Engineer: This site on riboflavin kinase from an Actinomycetes bacterium offers an exposed strand whose backbone can take hydrogen bonds, flanked by greasy patches and charged side chains. How does a 71-residue minibinder satisfy all three?

Target sequence: MSNGLAEPIVSFLITGVVERGDQRGRTLGMPTANVAVARHAAFPDEGVYAGVVTLADRSRHCAAVSIGRRPTFYAEGFELCEAHLLDFEGDLYGQQIEVLLTHHLRGQTRFDGIDDLIQQMRDDCDLARRSVNIDFDADIE

Starting binder: QEPGPLAFVLPLPRDPNDPEGQAVAVARAREILAMYPRLRAEVRRVAGDDPTPADLRDVLVRAARRNLAAQ

Predicted structure:
């Protein structure tokens, strides 16, 4: 349930091409746009964040974003950014996107069952929606 | 020789009175520019041989936005 507002962070601008990801999110009704980026010292800590995704048509969407290592298809040393866009339907595979991380929601969590995972993802989305102000947070120019 | 499509992560500290955060962002911007010679050339073109932290950030943000629009 609600814990107030998420903690703002130093923002991180992530840009990259959406890769074909794990099909589990799509099967669960929580699809993600996945971007792999080489790991480096200034990379955000693993966890779940809120932010804003900007698409090629310049539309902006509040997102819940998981940062973590998912090395199934990538060489060692890559981190995976999995962005679930709120209020968006569609497949972004192969498209360049911009993900701006603005708030930290929580650390990574293990789940014993799919129902707990789905509920946490919904709670993450609710907190992201309450915490992100797209016009204020996405103003980086 | 660039590594392919534009892909990076750049911290964007907003507080000018946070020298540690600003220094981390500058260091990261230079790492990104090392990977993208055309962006490094763009920095030299717009800011010469002594770019400010803002010059580095602006070139990278504009590059991300430009690459987004190319879709």
């Amino acid at each position: 349930m609600s814990n107030g507002l998420a903690e703002p962070i130093v923002s991180f601008l992530i840009t990259g091409v959406v890769e074909r990801g794990d099909q589990r999110g799509r099967t669960l009704g929580m699809p993600t746009a996945n971007v792999a980026v080489a790991r480096h010292a200034a990379f955000p800590d693993e966890g779940v964040y809120a932010g804003v995704v900007t698409l090629a048509d310049r539309s902006r969407h509040c997102a819940a974003v998981s940062i973590g290592r998912r090395p199934t298809f990538y060489a060692e040393g890559f981190e995976l950014c999995e962005a679930h866009l709120l209020d968006f339907e569609g497949d972004l595979y192969g498209q360049q996107i911009e993900v701006l991380l603005t708030h930290h929601l929580r650390g990574q969590t293990r789940f014993d069952g799919i129902d707990d995972l789905i509920q946490q993802m919904r709670d993450d989305c609710d907190l992201a929606r309450r915490s992100v102000n797209i016009d204020f947070d996405a103003d980086i120019e | 020789q660039e590594p392919g499509p534009l892909a990076f992560v750049l911290p964007l500290p907003r507080d000018p009175n946070d020298p540690e955060g600003q220094a981390v962002a500058v260091a990261r911007a230079r790492e990104i520019l090392a990977m993208y010679p055309r962006l490094r050339a763009e920095v030299r073109r717009v800011a010469g041989d002594d770019p400010t932290p803002a010059d580095l950030r602006d070139v990278l943000v504009r590059a991300a936005r430009r690459n987004l629009a190319a879709q």

Analyst: Structures and outcomes alike are computed, so a prediction rather than an experiment decides each verdict. The binder starts with its strand, F8 to L12, paired along target S11 to T15. Its third helix lies against target T15, T54 to A56 and Q96 to E98. Each step makes swaps in the working design, the best binder so far, and is judged against it.

Engineer: What comes of V to I at position 9 with N to Y at position 67?

Analyst: The predicted effect is strongly negative. On the binder strand, I9 keeps valine's contacts with target I14, V37 and F43 but trades F12 for P44. On the third helix, N67 hydrogen-bonds to target Q96, whereas Y67 finds no stable partner. Either swap could be responsible.

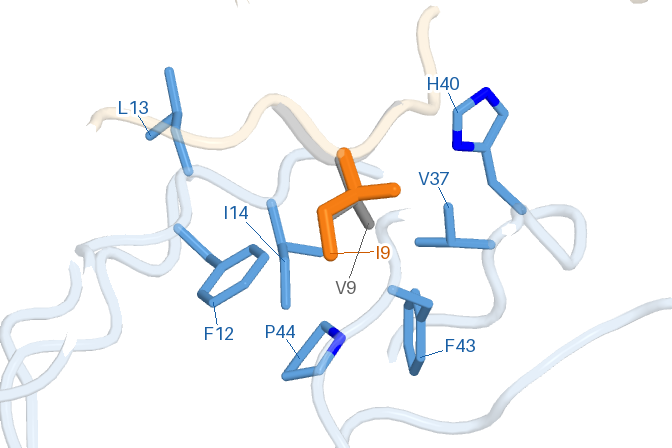
V to I at position 9 near target F12, I14, V37 and F43, with the old side chain gray, the new one orange and target residues blue. Only one of the repeated predictions is pictured each time, with dashes for its possible hydrogen bonds; only those that persist from model to model count as bonds in the text.

Engineer: And P to M at position 11?

Analyst: That has a large negative predicted effect. Binder P11 rests against target F12 and A42, while methionine touches F12 and V10. Binder R14 gains a hydrogen bond to target S11, but proline's compact ring, which restrains the backbone, probably suits this spot better than a flexible chain.

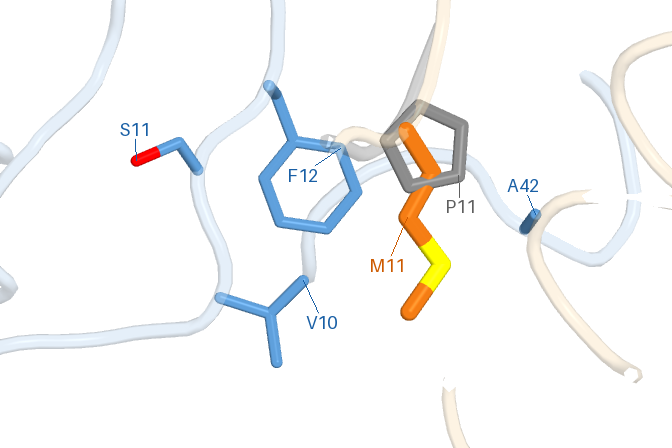
P to M at position 11, with target V10, F12 and A42.

Engineer: What about A to W at position 64?

Analyst: The prediction is sharply negative. Binder A64 sits against target T15, and tryptophan holds no lasting contact. Binder N67 also loses its bond to target Q96, and binder L68 leaves target T54. I infer that the indole is too large for the space beneath the helix.

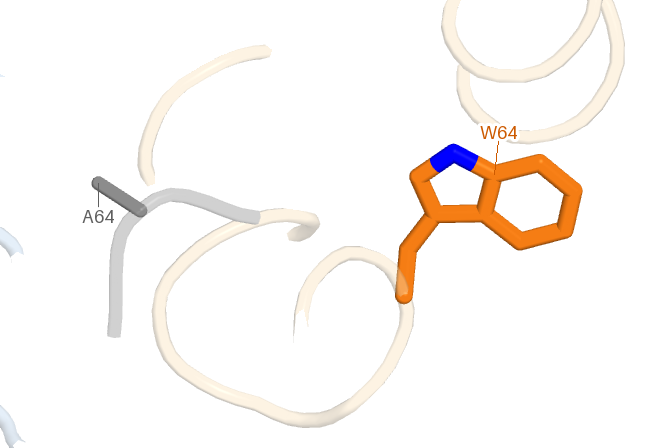
A to W at position 64, with the old binder overlaid on the new pose.

Engineer: Take L to V at position 6 with L to E at position 12.

Analyst: The predicted effect is heavily negative, and no reliable pose emerges. Binder L6 had touched target T15 and made a backbone bond to Q96. Binder L12 had paired with target S11 and nestled against L13 and I140. A carboxylate between those greasy residues is plausibly costly, though the swaps are not separated.

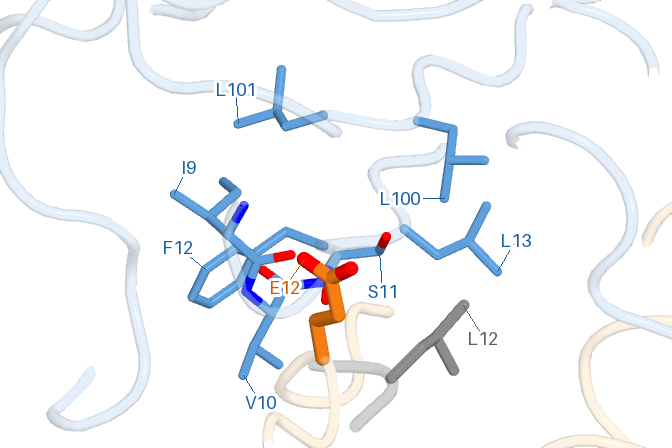
L to E at position 12, overlaid on the earlier pose near target S11, L13 and L100.

Engineer: How about F to I at position 8 and R to E at position 57?

Analyst: Strongly negative in the prediction, with the binder's placement left uncertain. Binder F8 had both paired with and leaned on target T15, and binder R57 had donated a hydrogen bond to the backbone of target I140. Glutamate cannot donate that bond and may be repelled by the target's acidic tail, but isoleucine could share the blame.

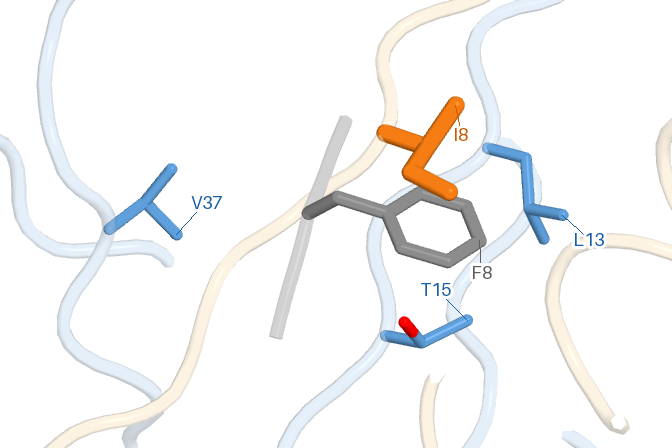
F to I at position 8, with target L13, T15 and V37.

Engineer: Suppose we take P to Y at position 11 and L to Q at position 12.

Analyst: The predicted effect is very negative, and the complex has no dependable arrangement. The binder gives up both the proline against target F12 and the leucine against target L13 and I140. Losing rigidity and nonpolar surface together may loosen this end of the strand.

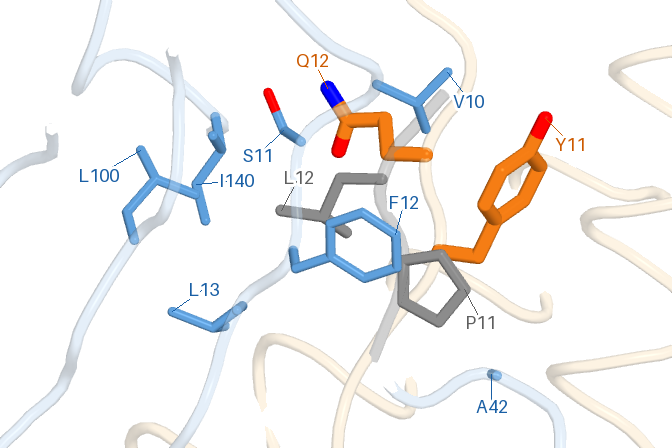
P to Y at position 11 and L to Q at position 12, with target F12, L13 and I140.

Engineer: What does N to Y at position 67 do alone?

Analyst: Its predicted effect is large and negative. The bond to target Q96 disappears with nothing from tyrosine to replace it, and binder V9, L12 and P13 each lose a contact. A small amide seems the better match for glutamine. This swap could account for the first step's result, so isoleucine at 9 remains unjudged.

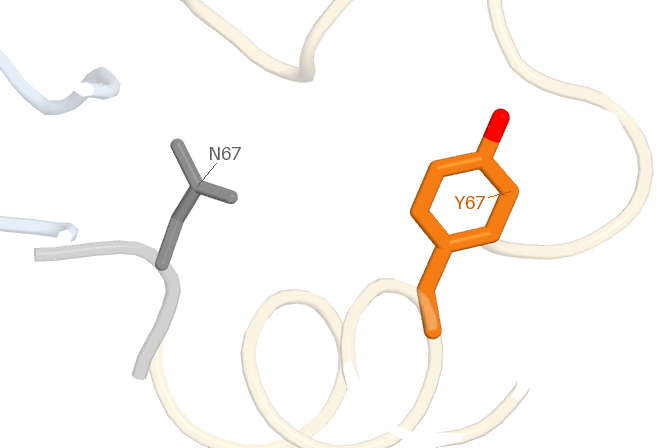
N to Y at position 67, with the old binder overlaid on the new pose.

Engineer: And P to A at position 19?

Analyst: The predicted effect is positive, and A19 enters the working design. Neither residue, in the binder's first helix, keeps in touch with the target, so contacts do not explain it. Alanine may simply suit the helix.

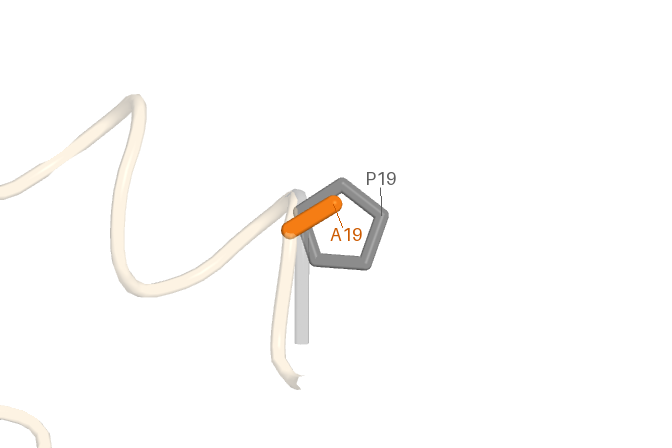
P to A at position 19, with no target residue close enough to draw.

Engineer: What follows from L to S at position 10?

Analyst: A strongly negative predicted effect. Binder L10 pairs backbone to backbone with target L13, but serine bonds to the backbone of target S11 instead. The strand slips by one residue: binder A7 and V9 now pair with target T15 and L13, replacing F8 and L10. Leucine's side chain may help hold the strand in register.

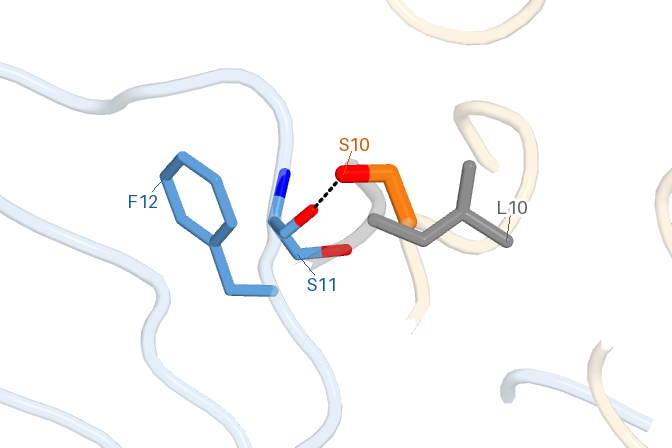
L to S at position 10 near target S11 and F12, with the old binder overlaid on the new pose.

Engineer: Consider R to E at position 65 with N to L at position 67.

Analyst: The predicted effect is deeply negative. Binder R65 forms salt bridges with target E98 and E141, despite lying near target R60. Glutamate forfeits both and sets like charge beside E98. Leucine at 67 also drops the bond to target Q96, so both swaps are plausible causes.

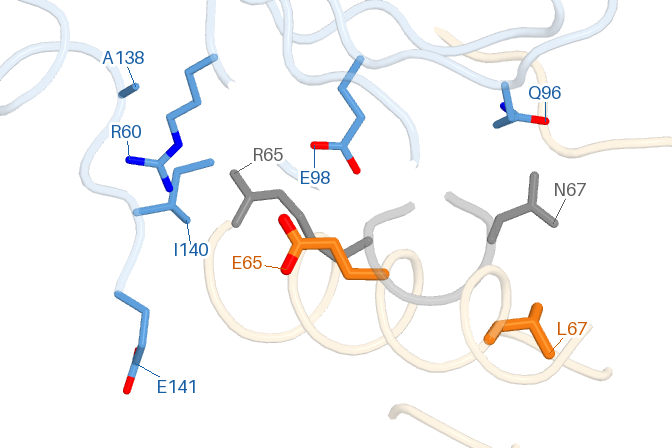
R to E at position 65 and N to L at position 67, with target R60, Q96, E98 and E141.

Engineer: What about F to I at position 8 with P to G at position 13?

Analyst: The prediction turns strongly negative, without a trustworthy pose. The binder loses its aromatic ring against target T15, and the loop proline that touched target V10 becomes flexible glycine. Both variants with isoleucine at 8 fare badly, which raises suspicion, but each carries another swap.

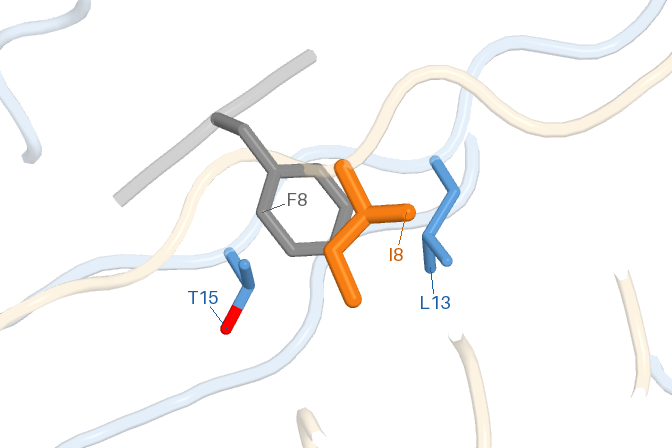
F to I at position 8, overlaid on the earlier pose beside target L13 and T15.

Engineer: And V to Y at position 9 with Q to Y at position 71?

Analyst: Together their predicted effect is negative, though less drastically. Binder Y9 gains target A42 and a bond to the backbone of H40, but loses F12. At the binder's end, Q71 touches target A56, Q95 and Q96 and bonds to the Q96 backbone; tyrosine keeps only a contact with Q96. The rings may be too bulky to preserve the fit.

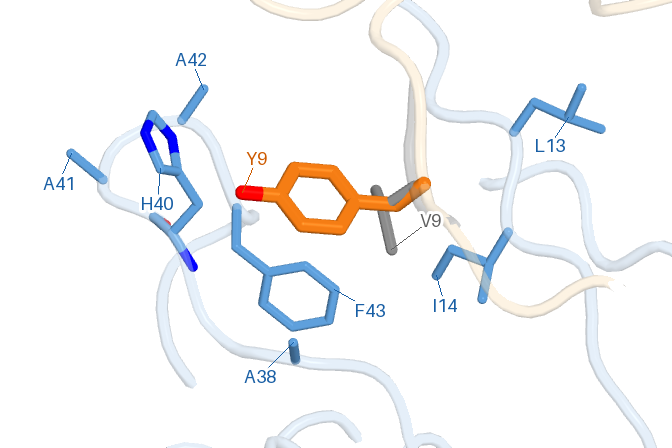
V to Y at position 9, with target I14, H40, A42 and F43.

Engineer: How do L to F at position 6 and L to I at position 68 fare?

Analyst: Their predicted effect is strongly negative. Binder F6 retains the backbone bond to target Q96. On the third helix, I68 keeps target L55, A56, Q96 and I97 while exchanging T54 for E98. Such modest changes do not explain so large a drop.

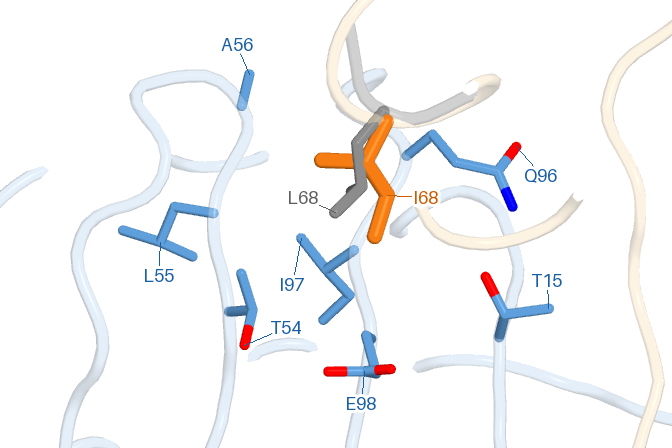
L to I at position 68, with target T54, L55, I97 and E98.

Engineer: What about P to L at position 3 with L to I at position 68?

Analyst: This time the predicted effect is positive, and the working design takes both. Binder position 3 has no steady contact before or after. Binder I68 lies against target L55, Q96, I97 and E98, leaving T54 and A56, and binder V61 gains target L13. Neither swap earns sole credit, but isoleucine is tolerated here, which casts suspicion on F6 in the previous step.

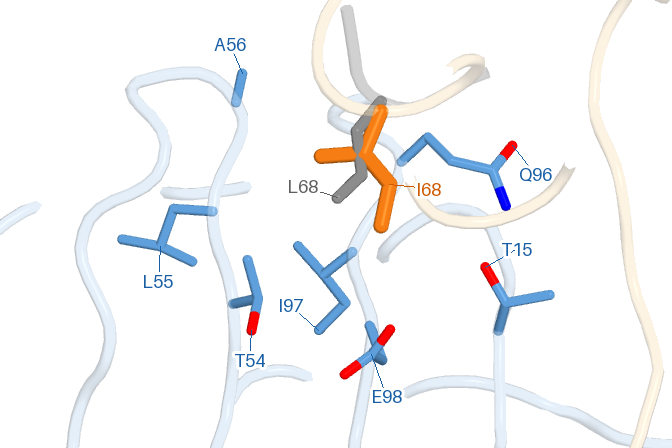
L to I at position 68, with target L55, Q96, I97 and E98.

Engineer: Take R to N at position 28 and V to L at position 61.

Analyst: The predicted effect is negative. In the binder's first helix, N28 keeps a hydrogen bond to target H40 and adds one to the A42 backbone, but no longer lies against H40. Binder V61 fits against target L13, I140 and E141, whereas leucine only grazes L13 and I140. Poorer packing may outweigh the added hydrogen bonding.

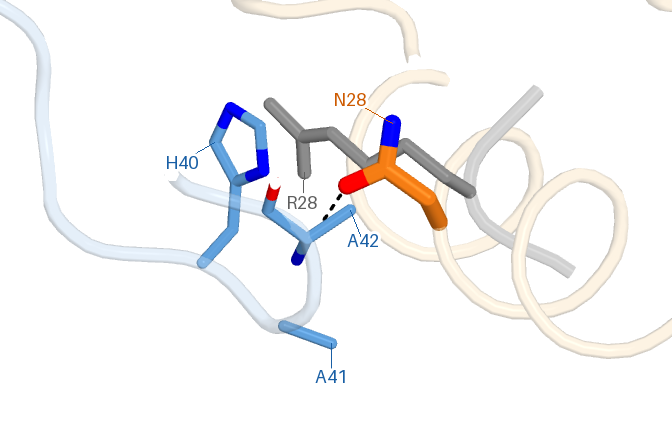
R to N at position 28, with target H40, A41 and A42.

Engineer: And L to I at position 12 with A to V at position 64?

Analyst: The pair has a positive predicted effect and joins the working design. Binder I12 keeps the pairing with target S11 and the contacts with L13 and I140, while binder V64 stays on target T15. Binder V9, R14 and R57 gain hydrogen bonds to target H40, S11 and I140, respectively. Isoleucine favors strands, and valine may fill a gap too small for tryptophan, but their contributions cannot be separated.

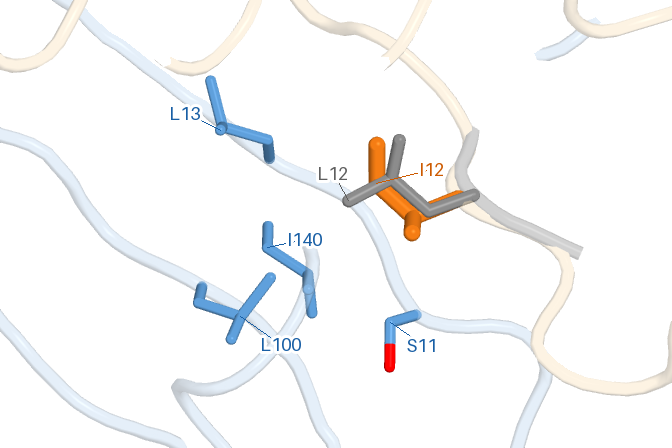
L to I at position 12, with target S11, L13, L100 and I140.

Engineer: What of L to S at position 10 with P to S at position 11?

Analyst: The predicted effect is severely negative, and no convincing pose forms. Binder L10 had paired with target L13, and binder P11 had covered target F12. Two small polar residues probably leave the strand poorly anchored, consistent with the slip from serine at 10 alone.

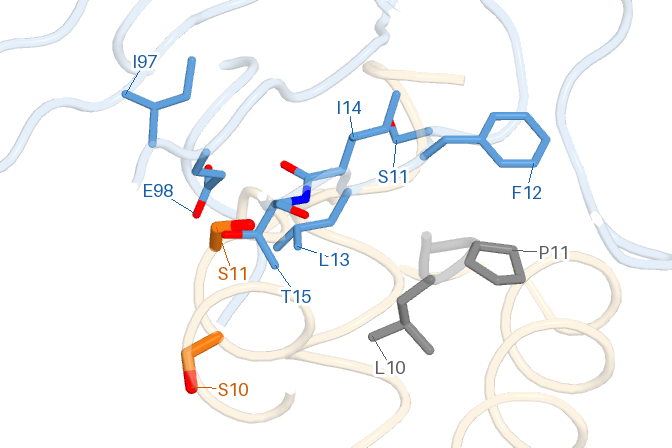
L to S at position 10 and P to S at position 11, overlaid on the earlier pose near target F12 and L13.

Engineer: Which design comes out best?

Analyst: The one carrying L3, I12, A19, V64 and I68. It is predicted to be far better than the start, with a confidently modelled interface.

Final binder: QELGPLAFVLPIPRDPNDAEGQAVAVARAREILAMYPRLRAEVRRVAGDDPTPADLRDVLVRAVRRNIAAQ

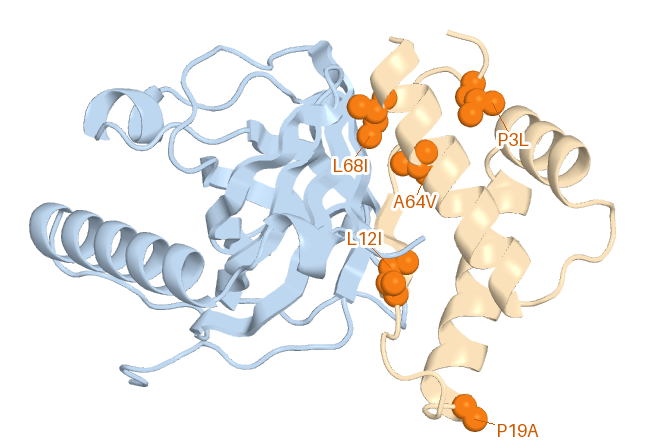
The final complex, with the target pale blue, the binder pale orange and side chains that differ from the start as orange spheres.

Engineer: So what does this target want?

Analyst: The predictions favor a binder strand held in register, with positions 8, 10 and 12 paired to target T15, L13 and S11. They favor phenylalanine at 8, valine at 9 against target F12, I14, V37 and F43, leucine at 10, proline at 11 and a branched nonpolar residue at 12.

On the third helix, they favor compact nonpolar side chains: valine at 61 against target L13 and I140, valine at 64 on T15, and isoleucine at 68 by L55 and I97. Around these, the best design has arginines at 62 and 65 facing the target's acidic residues, arginines at 28 and 57 bonding to target H40 and I140, and glutamine at 71 bonding to target Q96.

The clearest things to avoid are serine at 10, methionine at 11, tryptophan at 64 and tyrosine at 67. Polar residues at 12, glutamate at 57 or 65, and rings at 6, 9 or 71 also look unfavorable, though that evidence comes only from paired swaps.